# Side-chain replacements in a minibinder against a Knr4/Smi1-like protein

One glutamate of the target, a Knr4/Smi1-like domain-containing protein from Myxococcota, sat where arginine and tyrosine side chains of a 64-residue minibinder converged. All structures here were modeled, so every effect on binding is a prediction rather than a measurement.

Target sequence: MTIEWEETWEPLSPEEIRSLEQSLGVALPDMYSEFLETVHGYIPVQCCLTVPRGAGLETTAEFLCGRGDGPDSIIWAQRRAYEGSLAGTIPMAVDAGGNYFVIEPKSGRILFFFHDQVGSPFIPVANSFHDFLSMLHEDDEDLPPVPGLLAT

Starting binder: KRYRFNRNGDQDLFLYRFRENGQYYYSIRYDDDFFPFYVEDGRYYPKDSDIDRDEFRRVIRLLQ

Predicted starting complex, target first:
Amino acid sequence: MTIEWEETWEPLSPEEIRSLEQSLGVALPDMYSEFLETVHGYIPVQCCLTVPRGAGLETTAEFLCGRGDGPDSIIWAQRRAYEGSLAGTIPMAVDAGGNYFVIEPKSGRILFFFHDQVGSPFIPVANSFHDFLSMLHEDDEDLPPVPGLLAT
Amino acid sequence: KRYRFNRNGDQDLFLYRFRENGQYYYSIRYDDDFFPFYVEDGRYYPKDSDIDRDEFRRVIRLLQ
């Protein structure tokens, strides 16, 4: 399945990739750095996925910007989000609740950081960035988006 | 699911629906912050304990 993008960020140059790696203190997995240099997706059309937590968390993914240190950036998430709780990871996406998907640098696997969970907030989601993208799908539920709002 | 909602000109609001442990929740993204909430008897309540209640009320008014 090919991911379609409603919005993208400007692709990173090789210099910008090196700068990002230097800022994060870790190397990016090859497939993720290629993503940033080519697609650099922001908002996928296939934006939905299920995180394997409890009975399942059916949520969304929007991808972070590899350029700069603004609130929508990888660097900001790693350094600032949730009082630095994502330090040592490579944040790559945010979900509908403000939780983060991160790459674990040594393994390349994808973890989900559930910011409101006491104890162990990181949950394994996928074995690689490629496998993570394969989880994305379009919303297939028939329910209305927000009760009362669509009526207006 | 993500919904684009335009209010009073050039600022877009983004509304989300997600489901956790069988329960539907919603969220507003405003100025890169997320305000997750649930609906009970037509009223909106914050989902997260760390959300500023006054800021939540202001953001929710943007839907109204």

Each candidate was made by replacing binder residues in the running best, and was compared with it.

## Candidate 1

Isoleucine in place of Arg19 and arginine in place of Pro36 were evaluated, and the prediction was neutral. Position 19 kept its backbone hydrogen bond to target Glu58, which requires no particular side chain. Arg36 gained a salt bridge to target Asp116, but binder Asp48 lost its hydrogen bond to target His115. Neither replacement was kept.

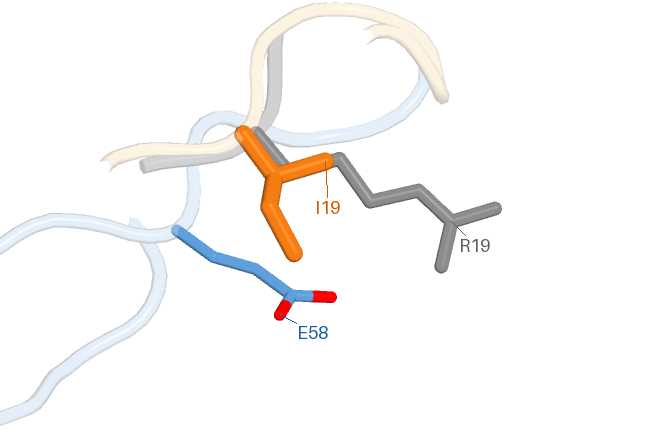
Isoleucine in place of Arg19 beside target Glu58, with the old side chain gray, the new one orange and the target blue. Each close-up shows one of several predicted models, with close polar atoms joined by dashes; the text counts only contacts that most of the models share.

## Candidate 2

The model said that leucine in place of Glu20 and aspartate in place of Asn21 strengthened the interface. Leu20, on the first strand, added packing against target Phe114 while keeping target Leu57. The salt bridge to target Arg53 passed from Glu20 to Asp21, so the pair plausibly gained nonpolar contact without sacrificing charge pairing. This became the running best.

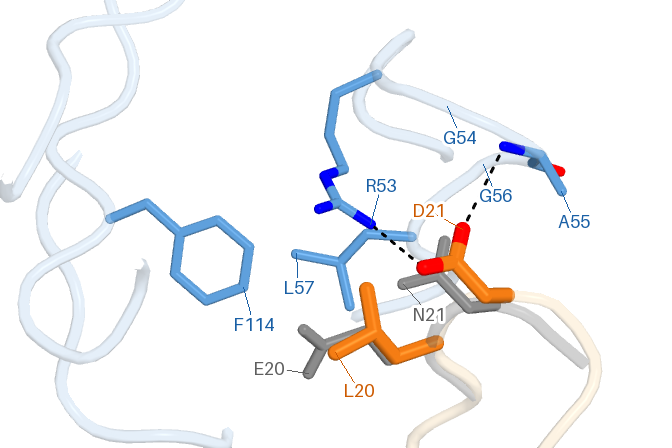
Leucine in place of Glu20 and aspartate in place of Asn21, near target Arg53, Leu57 and Phe114.

## Candidate 3

The variant with serine in place of Phe37 and glutamate in place of Asp48 was predicted to bind far worse. No reliable complex emerged. Phe37 had rested against target Val146, which a small polar serine would probably cover poorly.

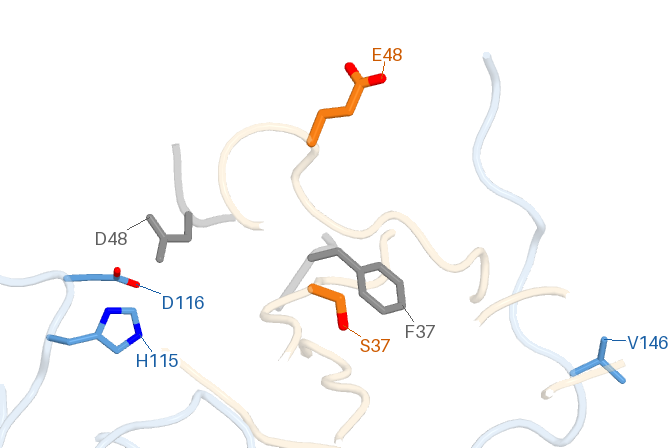
Serine in place of Phe37 and glutamate in place of Asp48, near target Asp116 and Val146.

## Candidate 4

Arginine in place of Lys1, isoleucine in place of both Tyr3 and Leu15, and histidine in place of Phe34 drew a computed verdict of loss. Arg1 gained a salt bridge to target Asp139, but position 3 left target Pro145, and the more polar ring at 34 lost target Val94 and Ala96. Reduced packing may have outweighed the new bridge.

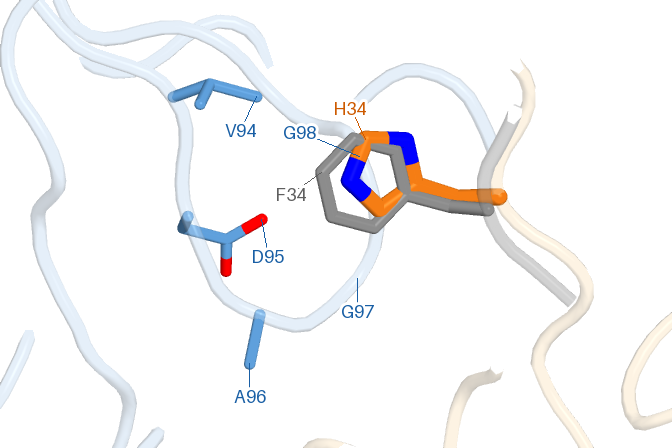
Histidine in place of Phe34, beside target Val94 through Gly98.

## Candidate 5

For phenylalanine in place of Asp32, leucine in place of Phe34 and glutamate in place of Leu63, the forecast was strongly unfavorable. The binder could not be placed with confidence. The original residues had touched target Pro71, Val94 and Leu149, respectively, and a charge would likely suit that leucine poorly.

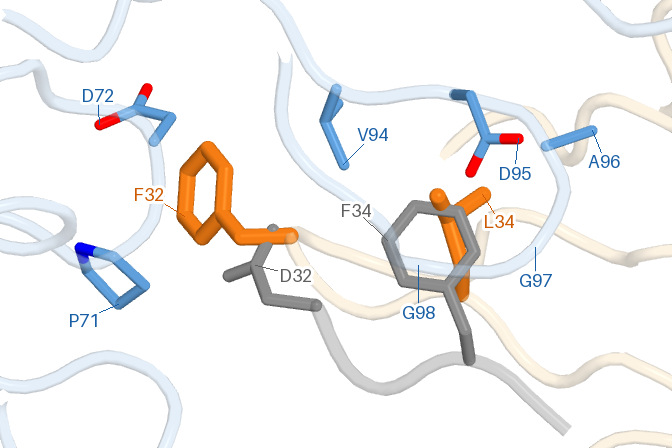
Phenylalanine in place of Asp32 and leucine in place of Phe34, near target Pro71 and Val94.

## Candidate 6

Arginine in place of Lys1, glutamate in place of Tyr3 and tryptophan in place of Tyr24 improved predicted binding. Arg1 made a backbone hydrogen bond to target Asp139, Trp24 stayed against target Leu143, and Glu3 gave up target Pro145. Salt bridges elsewhere disappeared, so the contacts did not readily explain the gain. All three replacements were carried forward.

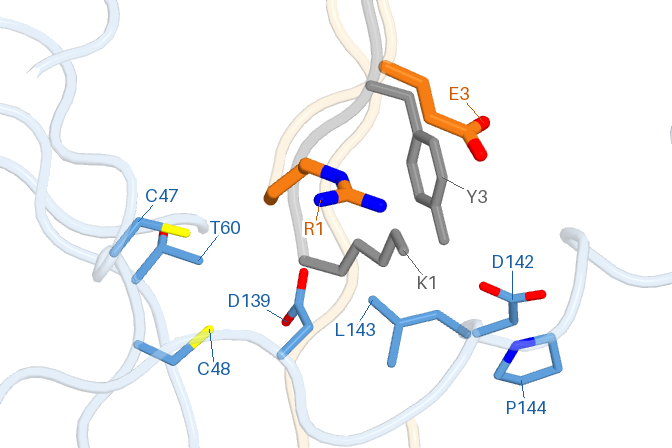
Arginine in place of Lys1 and glutamate in place of Tyr3, near target Cys47, Asp139 and Leu143.

## Candidate 7

Asparagine in place of Phe5, valine in place of Asp10, and lysine in place of both Asp33 and Tyr45 were evaluated, and the prediction was favorable. None of the new residues touched the target consistently. The benefit may have been indirect, since binder Arg7 now reached target Leu149 and the backbone of target Leu150. This became the running best.

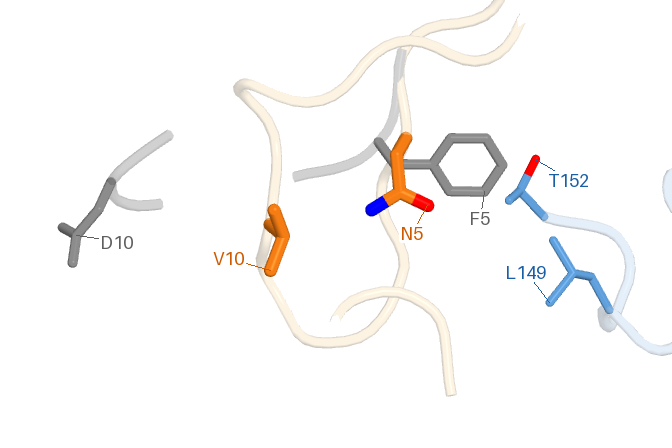
Asparagine in place of Phe5 and valine in place of Asp10, with target Leu149 and Thr152.

## Candidate 8

The model said that isoleucine in place of Arg1, glutamate in place of Phe18, valine in place of Asp32 and aspartate in place of Leu63 greatly weakened the interface. No dependable arrangement was found. Phe18 had lain against target Leu57, Thr59 and Ala96, and Leu63 against target Leu149. Burying carboxylates there would probably be costly.

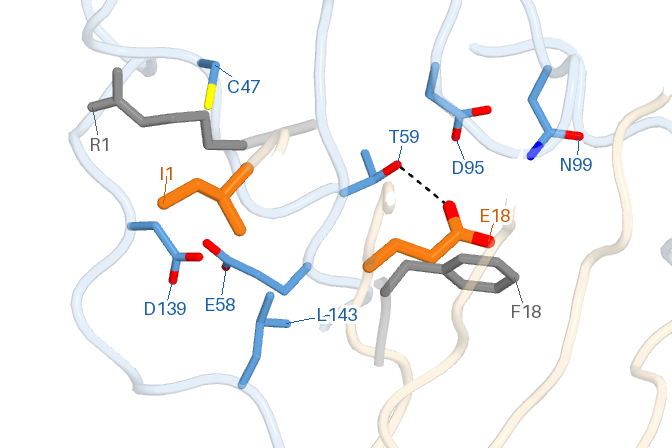
Isoleucine in place of Arg1 and glutamate in place of Phe18, near target Cys47, Thr59 and Asp139.

## Candidate 9

The variant with glutamine in place of Tyr16, glutamate in place of Arg17, asparagine in place of Asp48 and lysine in place of Leu63 was expected to bind far worse. Its placement was uncertain. The changes endangered hydrogen bonds from Tyr16 to target Glu62, Arg17 to the target's Pro144 backbone, and Asp48 to target His115.

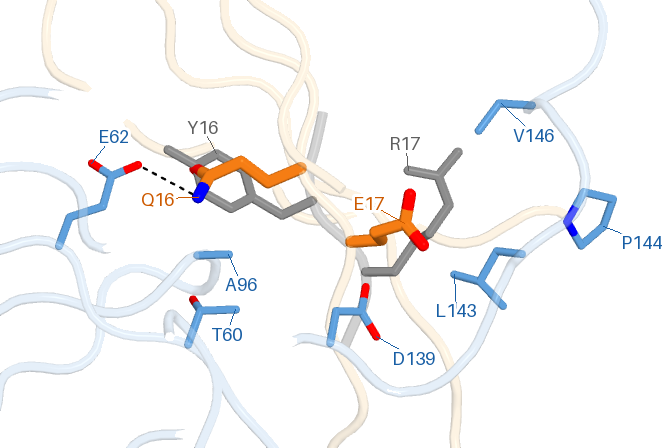
Glutamine in place of Tyr16 and glutamate in place of Arg17, near target Glu62 and Pro144.

## Candidate 10

Histidine in place of Glu3, glutamine in place of Arg17, isoleucine in place of Phe18 and leucine in place of Tyr44 drew a computed verdict of heavy loss. No convincing complex formed. Losing two aromatic rings may have mattered, as Phe18 had covered target Leu57, and Tyr44 had both packed against target Pro147 and hydrogen-bonded to its backbone.

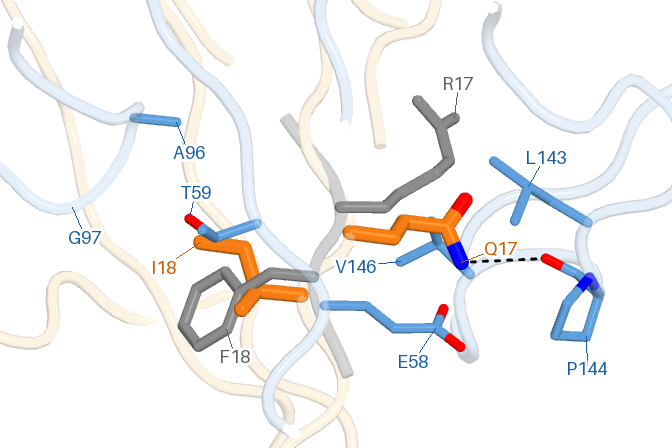
Glutamine in place of Arg17 and isoleucine in place of Phe18, near target Thr59, Ala96 and Pro144.

## Candidate 11

For methionine in place of Tyr26 and isoleucine in place of Val39, the forecast was unfavorable. Position 39 still touched target Pro147, but Met26 lost that proline and kept only target Val146. Aromatic rings stack well on proline, which may explain the decline. Binder Arg7 also lost its hold on target Leu149 and Leu150.

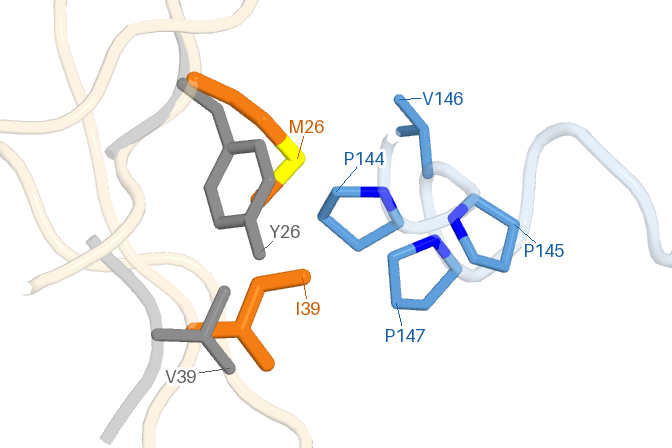
Methionine in place of Tyr26 and isoleucine in place of Val39, near target Val146 and Pro147.

## Candidate 12

Glutamate in place of Arg1, serine in place of Arg19, isoleucine in place of Leu20 and glutamine in place of Lys47 severely impaired predicted binding. The binder found no trustworthy position. Arg1 had paired with target Glu6 and lain near target Asp139, so charge repulsion was one possible cause.

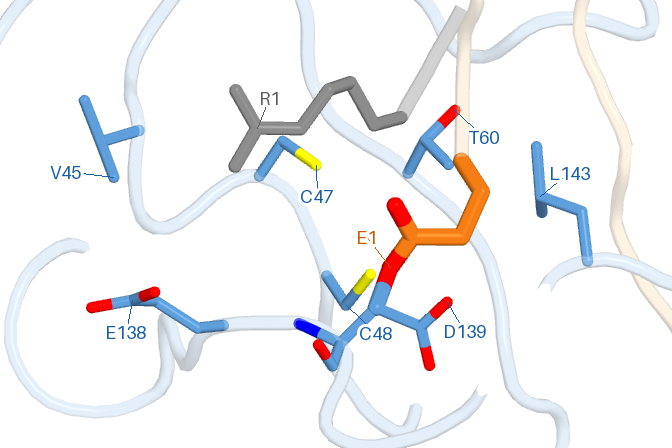
Glutamate in place of Arg1, near target Cys47, Glu138 and Asp139.

## Candidate 13

Threonine in place of Tyr16 and valine in place of Leu20 were evaluated, and the prediction was strongly unfavorable. Val20 retained target Leu57 and Phe114, whereas the short Thr16 lost target Glu62 and only grazed target Ala96. This pointed toward position 16, although neither replacement was tried alone.

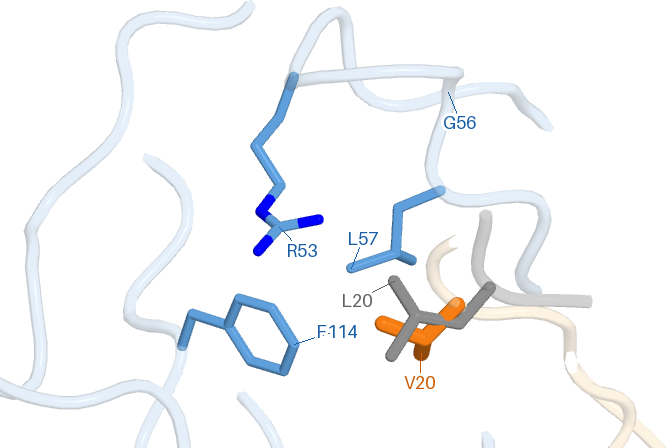
Valine in place of Leu20, near target Leu57 and Phe114.

## Candidate 14

The model said that lysine in place of Tyr16 and phenylalanine in place of both Arg19 and Tyr26 greatly weakened the interface. The geometry of the complex was unresolved. Lysine might have paired with target Glu62, but probably could not reproduce the ring's packing against that residue and target Ala96.

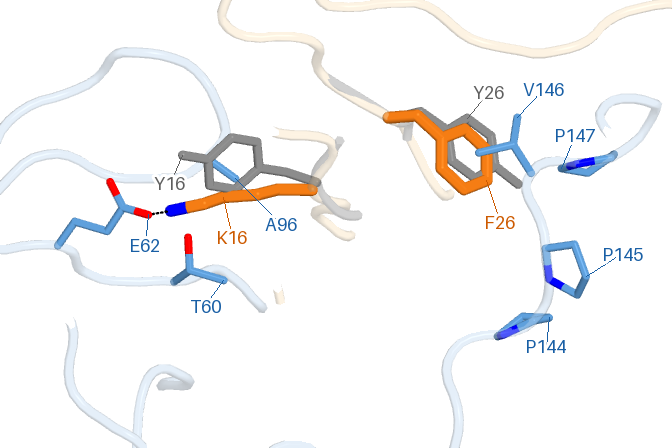
Lysine in place of Tyr16 and phenylalanine in place of Tyr26, near target Glu62, Ala96 and Pro147.

## Candidate 15

The variant with valine in place of Leu20, tryptophan in place of Asp21, methionine in place of Tyr44 and tyrosine in place of Ser49 was predicted to bind far worse. No reliable fit appeared. Tryptophan may have crowded the loop contact with target Ala55 and Gly56, while methionine lacked a hydroxyl for the target's Pro147 backbone.

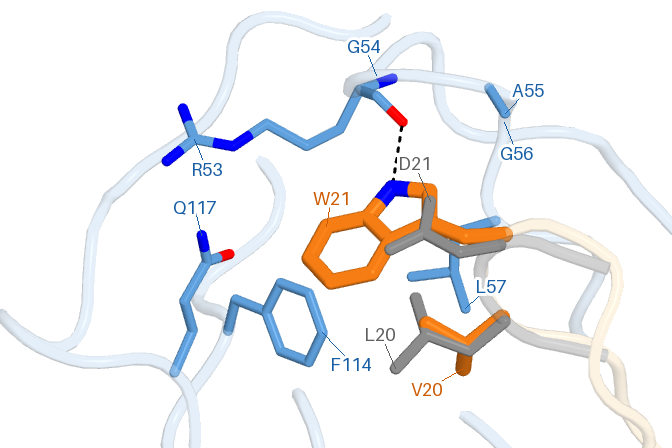
Valine in place of Leu20 and tryptophan in place of Asp21, near target Ala55, Gly56 and Phe114.

## Candidate 16

Isoleucine in place of Arg19, tryptophan in place of Tyr26 and threonine in place of Pro36 drew a computed verdict of loss. Local contacts did not explain it, since those at 19 and 36 were unchanged and Trp26 added target Pro144. Elsewhere, binder Arg7 released target Leu149 and Leu150, which may have contributed.

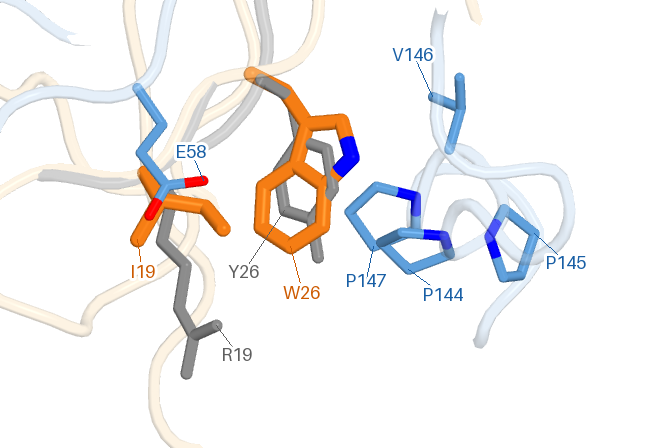
Isoleucine in place of Arg19 and tryptophan in place of Tyr26, near target Glu58 and Pro144 through Pro147.

## Candidate 17

Tryptophan in place of Arg17 and arginine in place of Phe34 severely impaired predicted binding. Trp17 kept the hydrogen bond to the target's Pro144 backbone and packed more widely. Arg34 gained a salt bridge to target Glu62 but abandoned target Ala96, Gly97 and Gly98, a surface probably better suited to a flat ring. Binder Arg1 also lost its bridge to target Glu6.

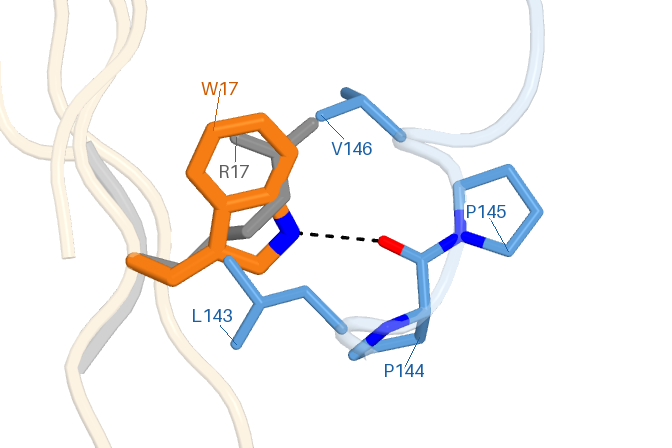
Tryptophan in place of Arg17, beside target Leu143 through Val146.

## What the target wanted

Candidate 7 was the best design, predicted to bind far better than the start. It combined its own replacements with those of candidates 2 and 6.

Final binder: RRERNNRNGVQDLFLYRFRLDGQWYYSIRYDDKFFPFYVEDGRYKPKDSDIDRDEFRRVIRLLQ

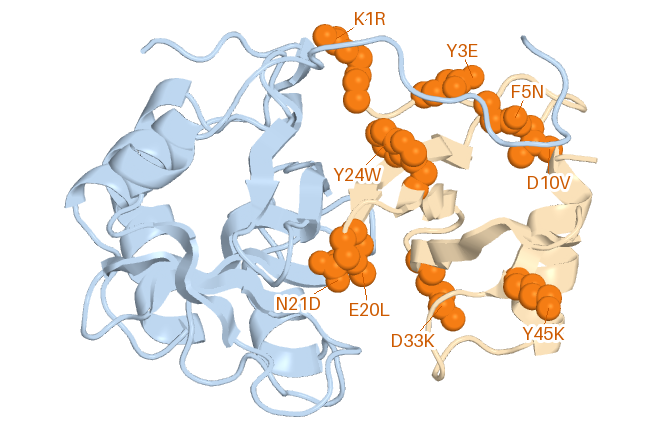
The final complex, with the target pale blue, the binder pale orange and side chains that differ from the start as orange spheres.

The predictions favored a binder whose first strand and adjoining loop paired with the target backbone at Glu58 and Gly56. Along it, Tyr16 offered a ring and hydroxyl to target Glu62, Phe18 covered target Leu57 and Ala96, and nonpolar Leu20, followed by Asp21, reached target Phe114. They also favored binder Phe34 over target Val94 and Ala96 to Gly98, and binder Tyr26, Phe37, Tyr44 and Leu63 along the target's nonpolar Val146, Pro147 and Leu149.

The designs they disfavored shrank these rings, put charges against nonpolar patches, or made binder position 1 acidic, and new salt bridges did not rescue those that lost packing. Because replacements always came in groups, each single-position preference remained an inference.